A nanobody against a Nitrobacteraceae transcriptional regulator

Let's begin with a leucine. It sits on a helix of our target, a transcriptional regulator from Nitrobacteraceae, and two different loops of our starting nanobody meet over it. Every structure and binding outcome here is a computer prediction, and nothing has been measured in an experiment.

Here is the target, possibly one domain of the full protein: MVMDGKKPNIIERAIELAGGSEAALARATGLSQPLIHKAKNSGRAGPRLALAIHHFSNGKIPASEIRPDLWRRPQDVPPPAKQPEVAA

And here is the starting nanobody: EVQLVESGGGLVQPGGSLRLSCTTSTSLSDIIRMGWYRQAPGKQRELVASIFAGGATDYADSMKGRFTISRDNARNTVFLEMNNLTTEDTAVYYCNALELKDVWDSYSYWGQGTQVTVSS

Computed backbone of the complex, before any changes:
């Protein structure tokens, strides 16, 4: 299918790169699918999702590109928080 | 261009284990996602497991608990540990890499495949 003239927003791009579904990005980030759905529709991620996208991609989708109001440069993004062992 | 070489396939009895390896020609840090797919005769290729650049893993529901994907960045190698194998796991297993050149520019590469045969 050709969607000429339409560019996905950066959340839609993260979904594609995680495996093509909101569920796949939810599993990749450890965040809820409803949160991802809301972000996809708005084209805007809250700070937790922006950080999660940065970290699952090892900075290749930097949080500074998602939320430039919060992080001006990729090096301003904090390292990932320590995860509980039982969390996905 | 990223080159992928799979190894570790072979013949194993039901209940047995195998470890597949996939070595890349580039650093794993340049690849946003590595994955294992499989294709059984007469069936479509299906995702088995993925590992992302940040370390997160994802598994197809049918592989849950039996298969483990992992990586060794120093060796540019991704592994698939397969335990408790059944004849339904017989397939050619393919390594896949998704290179992200920038947020909007990516390319997918495939290995040649390695045969896994589970037979009594």
């Amino acid at each position: 299918m050709v969607m000429d003239g339409k560019k996905p927003n950066i959340i839609e791009r993260a979904i594609e790169l995680a495996g093509g579904s909101e569920a796949a990005l939810a599993r990749a980030t450890g965040l809820s699918q409803p949160l991802i759905h809301k972000a996809k529709n708005s084209g805007r991620a809250g700070p937790r999702l922006a950080l999660a996208i940065h970290h699952f991609s090892n900075g290749k989708i930097p949080a500074s590109e998602i939320r430039p109001d919060l992080w001006r440069r990729p090096q301003d993004v904090p390292p990932p928080a320590k995860q509980p062992e039982v969390a996905a | 261009e990223v080159q992928l070489v799979e190894s570790g396939g072979g013949l194993v009895q039901p209940g047995g284990s195998l470890r597949l390896s996939c070595t890349t020609s580039t650093s794993l840090s340049d690849i946003i996602r590595m994955g294992w797919y499989r294709q059984a005769p007469g069936k479509q290729r299906e995702l088995v497991a993925s590992i992302f650049a940040g370390g997160a893993t994802d598994y197809a529901d049918s592989m849950k608990g039996r298969f483990t994907i992992s990586r060794d960045n120093a060796r540019n190698t991704v592994f698939l540990e397969m335990n408790n194998l059944t004849t339904e796991d017989t397939a050619v297993y393919y390594c896949n890499a998704l290179e992200l050149k920038d947020v909007w520019d990516s390319y997918s590469y495939w290995g040649q495949g390695t045969q896994v045969t589970v037979s009594s």

We number residues straight along each chain, without an antibody numbering scheme. That leucine is the target's Leu17, and the site around it includes Arg13, Arg27, Phe56 and Lys60. Facing them are the binder's three recognition loops, CDR1, CDR2 and CDR3. At each step we make one edit to the binder and compare it with the running best, which is initially the starting design.

We start in CDR1. The Ile32Ser mutant should bind the target far less avidly than the running best. The isoleucine nestles against the target's Leu17, Ser57 and Ile61, a mostly oily patch. Serine is small and polar, and with it no reliable complex emerges, presumably because that patch loses its cover.

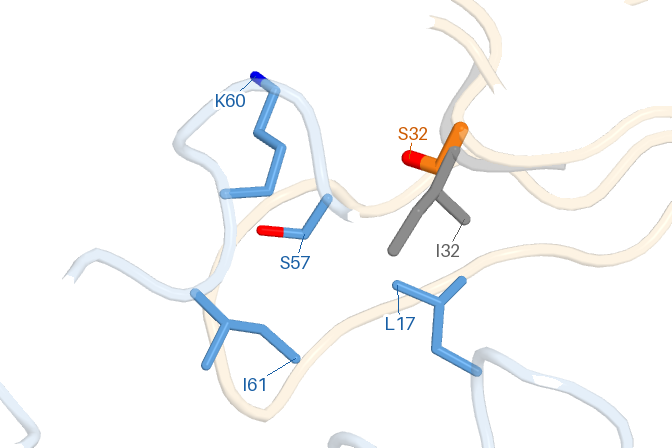
Ile32Ser beside target Leu17, Ser57, Lys60 and Ile61, with the old side chain gray, the new one orange and the target's residues blue. Here and below, any dashes link polar atoms that lie close in one sampled model; only those that persist from model to model count as bonds in the text.

With Asp58Gly in place, predicted binding falls steeply. This CDR2 aspartate lies along the target's Arg27 and forms a salt bridge with it, a pairing of opposite charges. Glycine gives up both the charge and the side chain, so either loss could be why the binder's position becomes uncertain.

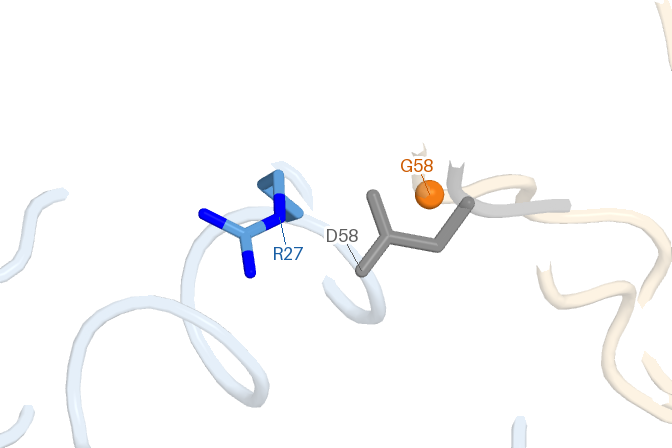
Asp58Gly with target Arg27.

Should Asp30Phe be made, recognition of the target is expected to deteriorate badly. Asp30, in CDR1, makes a salt bridge with Lys60 on a target loop. A phenyl ring has no negative charge to offer the lysine and needs more room, which may explain why this variant cannot be placed with any assurance.

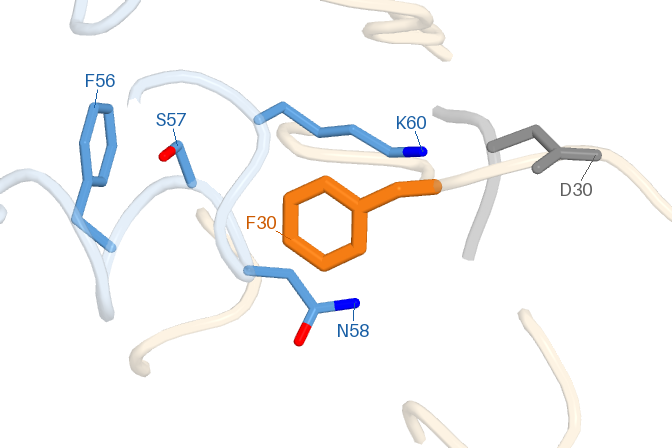
Asp30Phe near target Phe56, Ser57, Asn58 and Lys60.

With Ala56Ser in place, the binder is predicted to underperform the running best. The CDR2 alanine rests against the target's Ala28. Serine keeps that contact and adds a hydrogen bond to the Ala28 backbone, so the contacts alone don't explain the loss. Perhaps the new bond fails to repay the cost of taking a hydroxyl out of water.

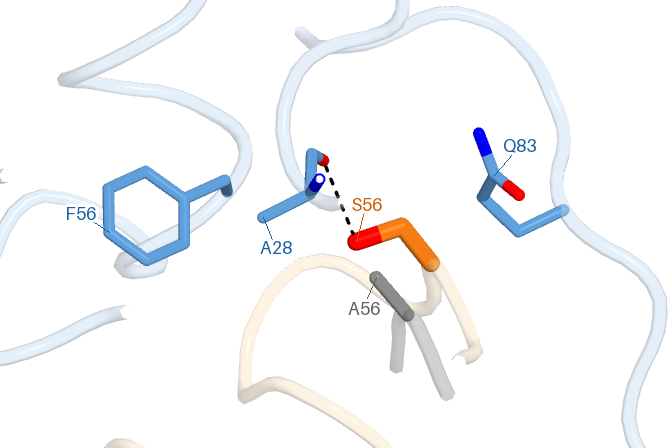
Ala56Ser near target Ala28, Phe56 and Gln83.

What happens to modelled binding with Ile32Gln is that it goes down a long way. Glutamine is much closer to isoleucine in size than serine is, yet again we get no trustworthy arrangement. Its polar amide is probably a poor partner for the target's Leu17 and Ile61, so bulk alone seems insufficient.

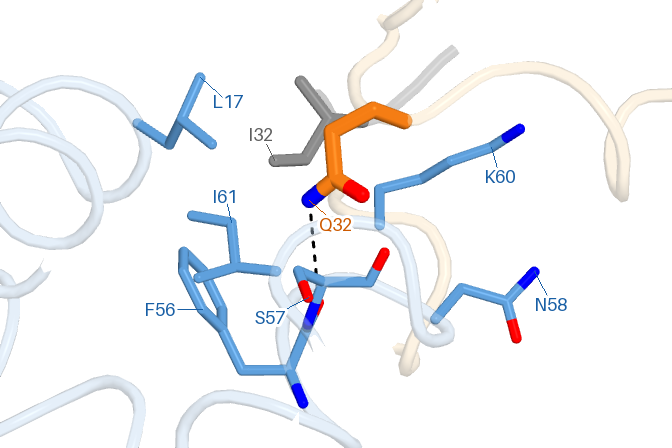
Ile32Gln among target Leu17, Phe56, Ser57 and Ile61.

Now, when it comes to Leu98Arg, predicted binding to the target gets much worse. Leu98, in CDR3, meets the target's Leu17, one hydrocarbon against another. Arginine brings a long, charged side chain to that spot, a likely reason the two proteins no longer settle into a convincing complex.

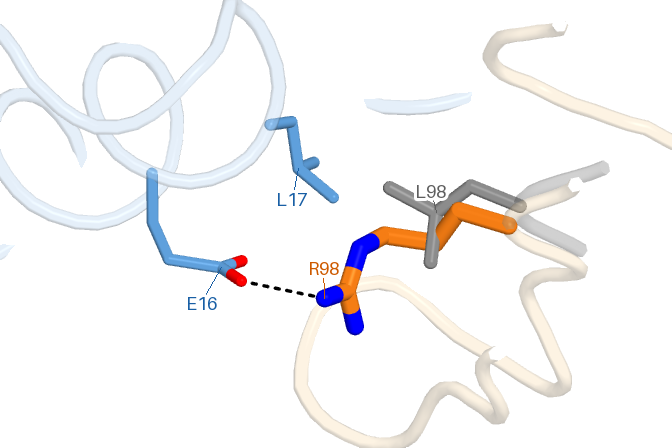
Leu98Arg beside target Glu16 and Leu17.

The Leu100Tyr mutant should bind the target much more weakly than the running best. This CDR3 leucine lies against both Leu17 and Lys60 of the target. Tyrosine's rigid ring may be too large for the space, although the variant yields no dependable structure in which to check.

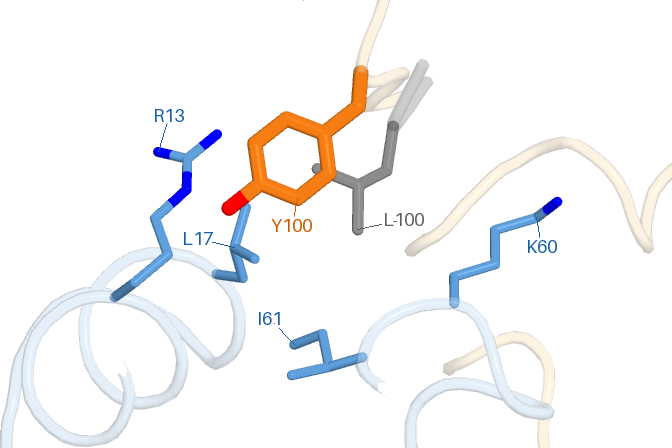
Leu100Tyr laid onto the earlier design's pose, with target Arg13, Leu17, Lys60 and Ile61.

With Ile32Ala in place, computed binding drops sharply. Alanine is nonpolar, but its methyl group has little of isoleucine's reach toward the target's Leu17, Ser57 and Ile61, and the binding mode is again unresolved. Taken with serine and glutamine, this suggests that position 32 needs size and oiliness together.

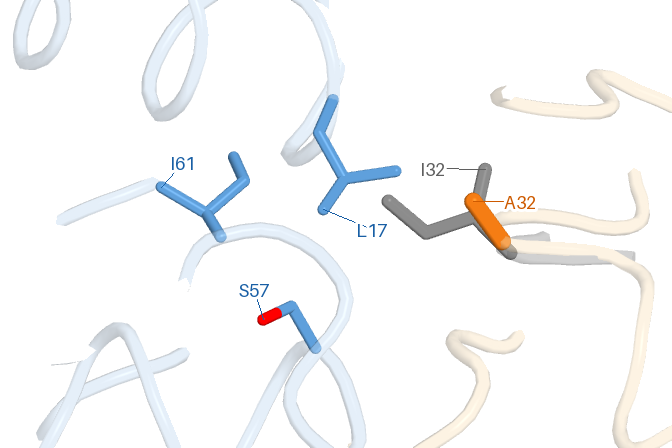
Ile32Ala with target Leu17, Ser57 and Ile61.

Should Gly54Ala be made, recognition of the target is predicted to suffer. This CDR2 glycine forms a backbone-to-backbone hydrogen bond with the target's Phe56. Alanine loses it and only grazes His55, Phe56 and Gln83. Elsewhere, the binder's Ser29 gains a backbone hydrogen bond to target Asn58, while its Ile32 slips off Ile61. Even a methyl group appears to disturb the loop's close approach.

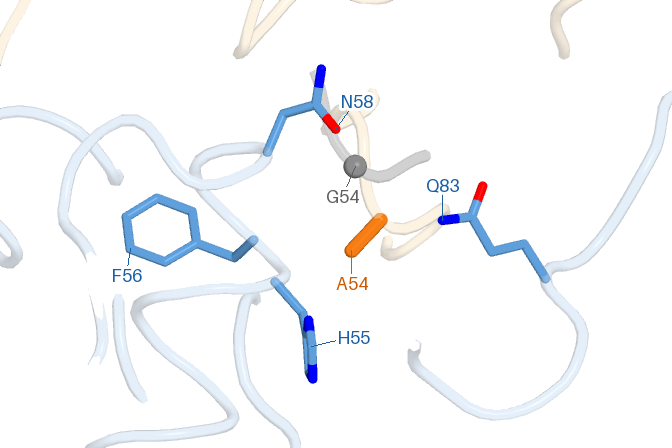
Gly54Ala near target His55, Phe56, Asn58 and Gln83.

With Asp105Thr in place, the binder is expected to outperform the running best. Both the old aspartate and the new threonine merely brush the target's Arg13, so direct contacts don't account for the gain. Removing a charge, or changing the shape CDR3 prefers, might be responsible. We carry Thr105 forward in the new running best.

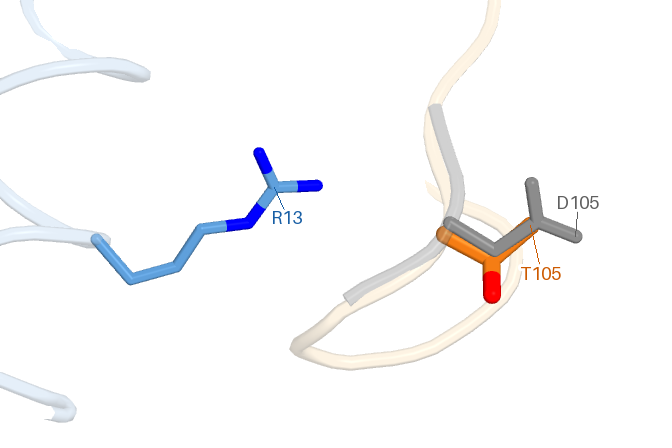
Asp105Thr with target Arg13.

What happens to predicted binding with Leu98Phe is that it goes down heavily. Phenylalanine still contacts the target's Leu17, just as leucine does, so no missing partner explains this. Since arginine also fares badly here, my reading is that the position suits a compact aliphatic side chain, and being hydrophobic is not enough.

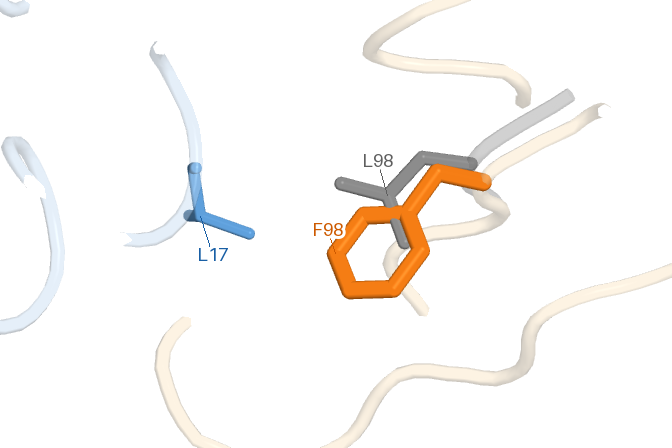
Leu98Phe with target Leu17.

When it comes to Leu100Val, modelled binding gets worse. The shorter valine still reaches the target's Leu17 and Lys60, but things shift around it. The binder's Gly54 loses its backbone bond to Phe56, its Trp104 leaves Lys7, and its Ser29 picks up a backbone bond to Asn58. Possibly the whole binder sits a little differently to accommodate the new shape.

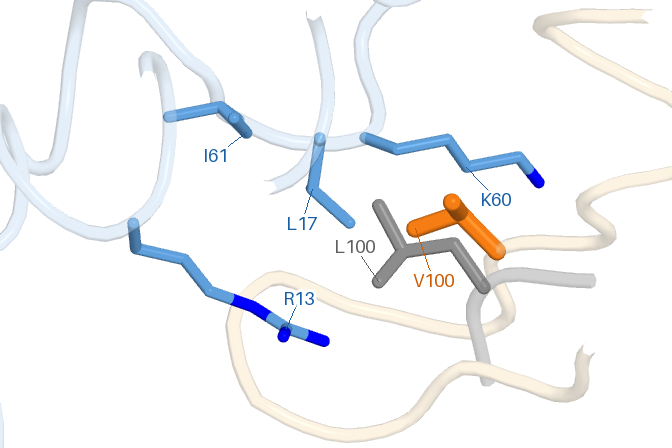
Leu100Val among target Arg13, Leu17, Lys60 and Ile61.

The Val103Ile mutant should bind the target more avidly than the running best. In the running best, this CDR3 valine touches the target's Ile10 and makes a backbone hydrogen bond to Arg13. Isoleucine keeps both and, with one more carbon, also reaches Pro62 and Glu65. It seems to fill spare room without upsetting what is already there. Ile103 joins Thr105 in the running best.

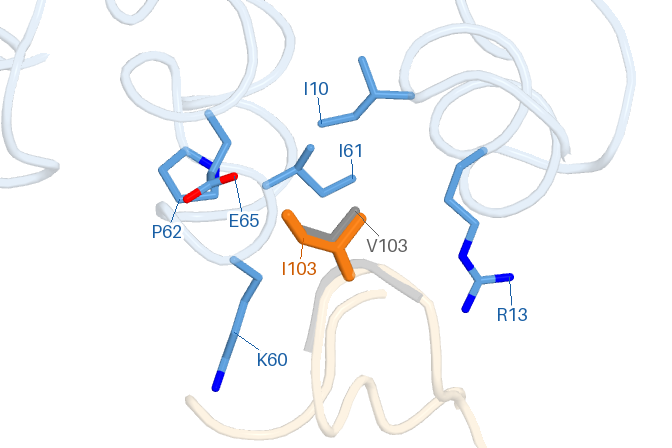
Val103Ile near target Ile10, Arg13, Pro62 and Glu65.

With Gly54Phe in place, predicted binding falls. The ring leans against the target's His55 and Phe56, but the backbone hydrogen bond to Phe56 is gone. Over in CDR3, Leu100 and Ile103 gain contact with target Ile61, while Ile103 lets go of Ile10. Alanine loses the same backbone bond, which suggests that it is worth more than the surface a side chain adds.

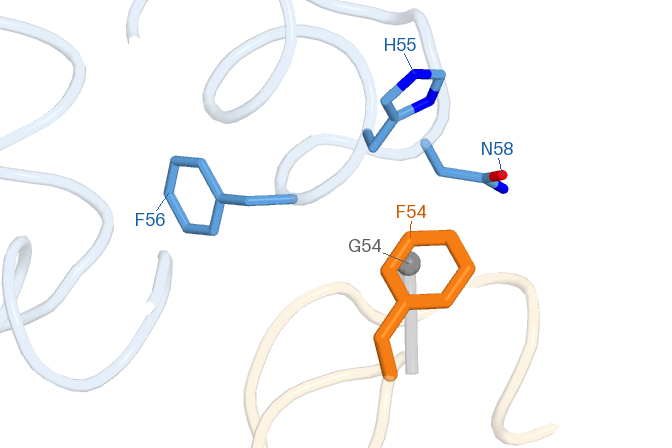
Gly54Phe beside target His55, Phe56 and Asn58.

Should Ser106Ala be made, we expect recognition of the target to deteriorate severely. The hydroxyl of this CDR3 serine hydrogen-bonds to the target's Arg13. Alanine lacks that oxygen and only skims Arg13 and Leu17. So small a change with so large an effect points to the hydrogen bond as an important anchor.

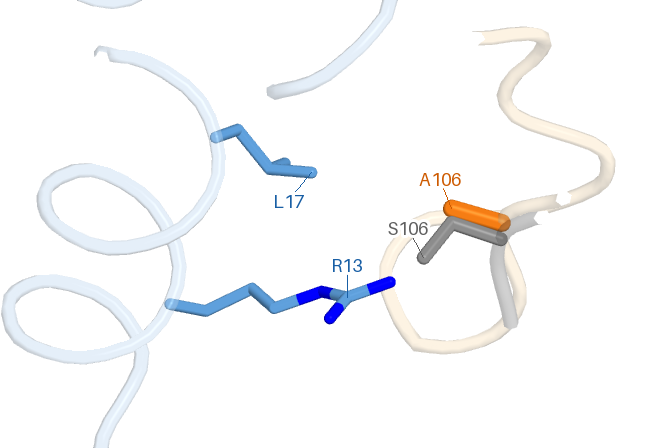
Ser106Ala with target Arg13 and Leu17.

With Leu100Ile in place, the binder is predicted to trail the running best by a wide margin. Isoleucine has the same atoms as leucine but branches closer to the backbone. It stays against the target's Lys60 and loses Leu17, so shape appears to matter here even when size and oiliness are unchanged.

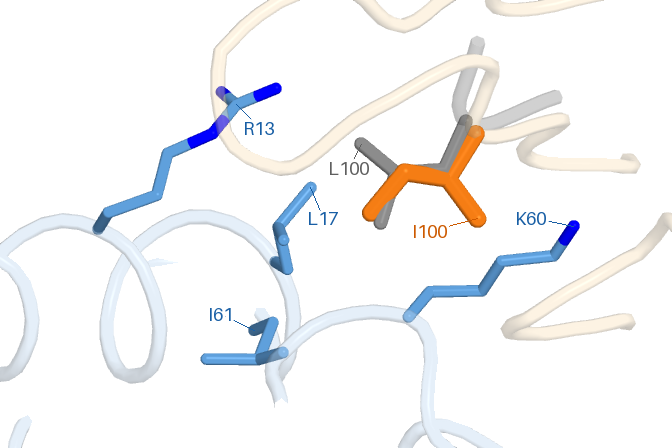
Leu100Ile among target Arg13, Leu17, Lys60 and Ile61.

What happens to computed binding with Leu100Thr is that it goes down. The small, polar threonine loses the target's Lys60 and keeps only a faint touch on Leu17. The contacts don't tell us why it suffers less than isoleucine. Still, tyrosine, valine, isoleucine and threonine all fall short, which suggests a specific fit for leucine's length and branching.

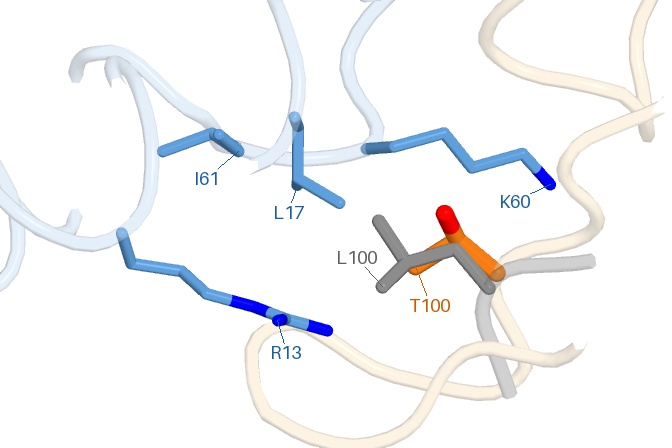
Leu100Thr among target Arg13, Leu17, Lys60 and Ile61.

Now, when it comes to Ser106Ile, predicted binding gets far worse. Isoleucine cannot replace serine's hydrogen bond to the target's Arg13, and no credible docked structure results. Its bulk may add to the trouble, but what it shares with alanine is the missing hydroxyl.

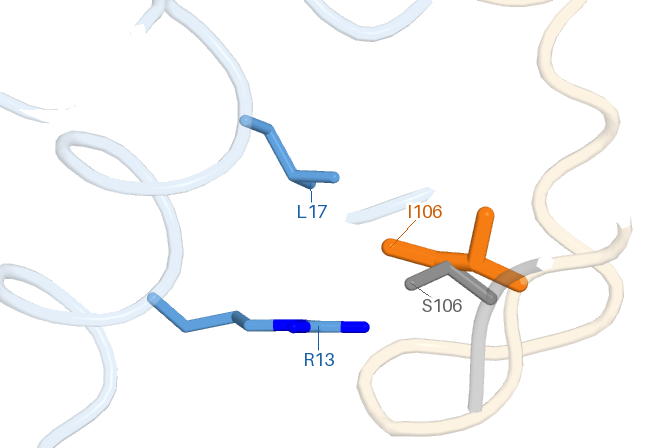
Ser106Ile with target Arg13 and Leu17.

The Asp58Ile mutant should bind the target less avidly than the running best. Isoleucine still lies along the target's Arg27 and also reaches Ala24, but the salt bridge is lost. The setback is milder than glycine's, so nonpolar contact probably makes up for some of what the aspartate provides, though not all.

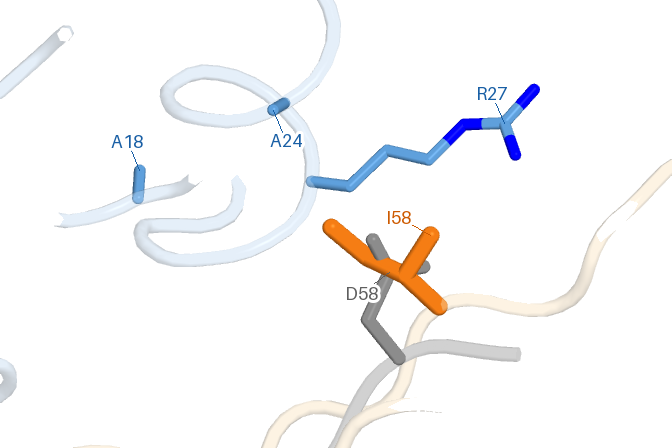
Asp58Ile near target Ala18, Ala24 and Arg27.

The best design overall is therefore Asp105Thr + Val103Ile. It is predicted to bind far better than the starting nanobody, though its modelled interface carries only moderate confidence.

Here is its sequence: EVQLVESGGGLVQPGGSLRLSCTTSTSLSDIIRMGWYRQAPGKQRELVASIFAGGATDYADSMKGRFTISRDNARNTVFLEMNNLTTEDTAVYYCNALELKDIWTSYSYWGQGTQVTVSS

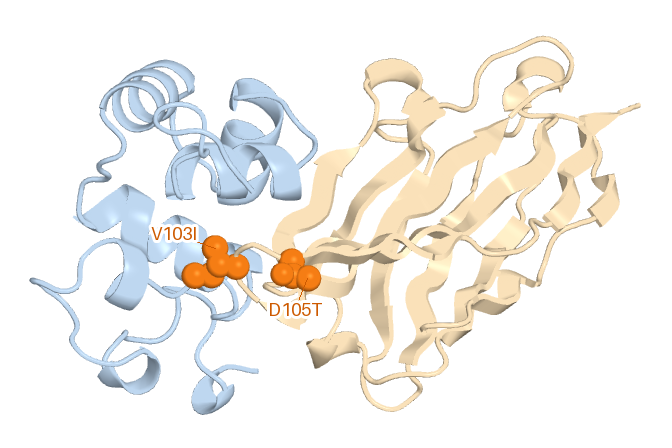
The whole final complex, with the target pale blue, the binder pale orange and the side chains that differ from the start as orange spheres.

So what does this target want from a binder? Around its Leu17, the predictions favor closely fitted aliphatic side chains: isoleucine at binder position 32 and leucines at 98 and 100. For its positive charges they favor Asp30 opposite Lys60, Asp58 opposite Arg27, and the Ser106 hydroxyl opposite Arg13. In CDR2 they prefer glycine at 54, allowing the backbone bond to target Phe56, and alanine over serine at 56.

In CDR3 they favor isoleucine at 103, reaching target Ile10, Pro62 and Glu65, and threonine over aspartate at 105, for reasons that remain unclear. The binder's Arg33, Phe52, Ala53 and Trp104 also contribute contacts, but no edit tests them. On this computed evidence, avoid polar, undersized, aromatic or differently branched replacements around the target's Leu17, and avoid trading a salt bridge or hydrogen bond for extra hydrophobic bulk.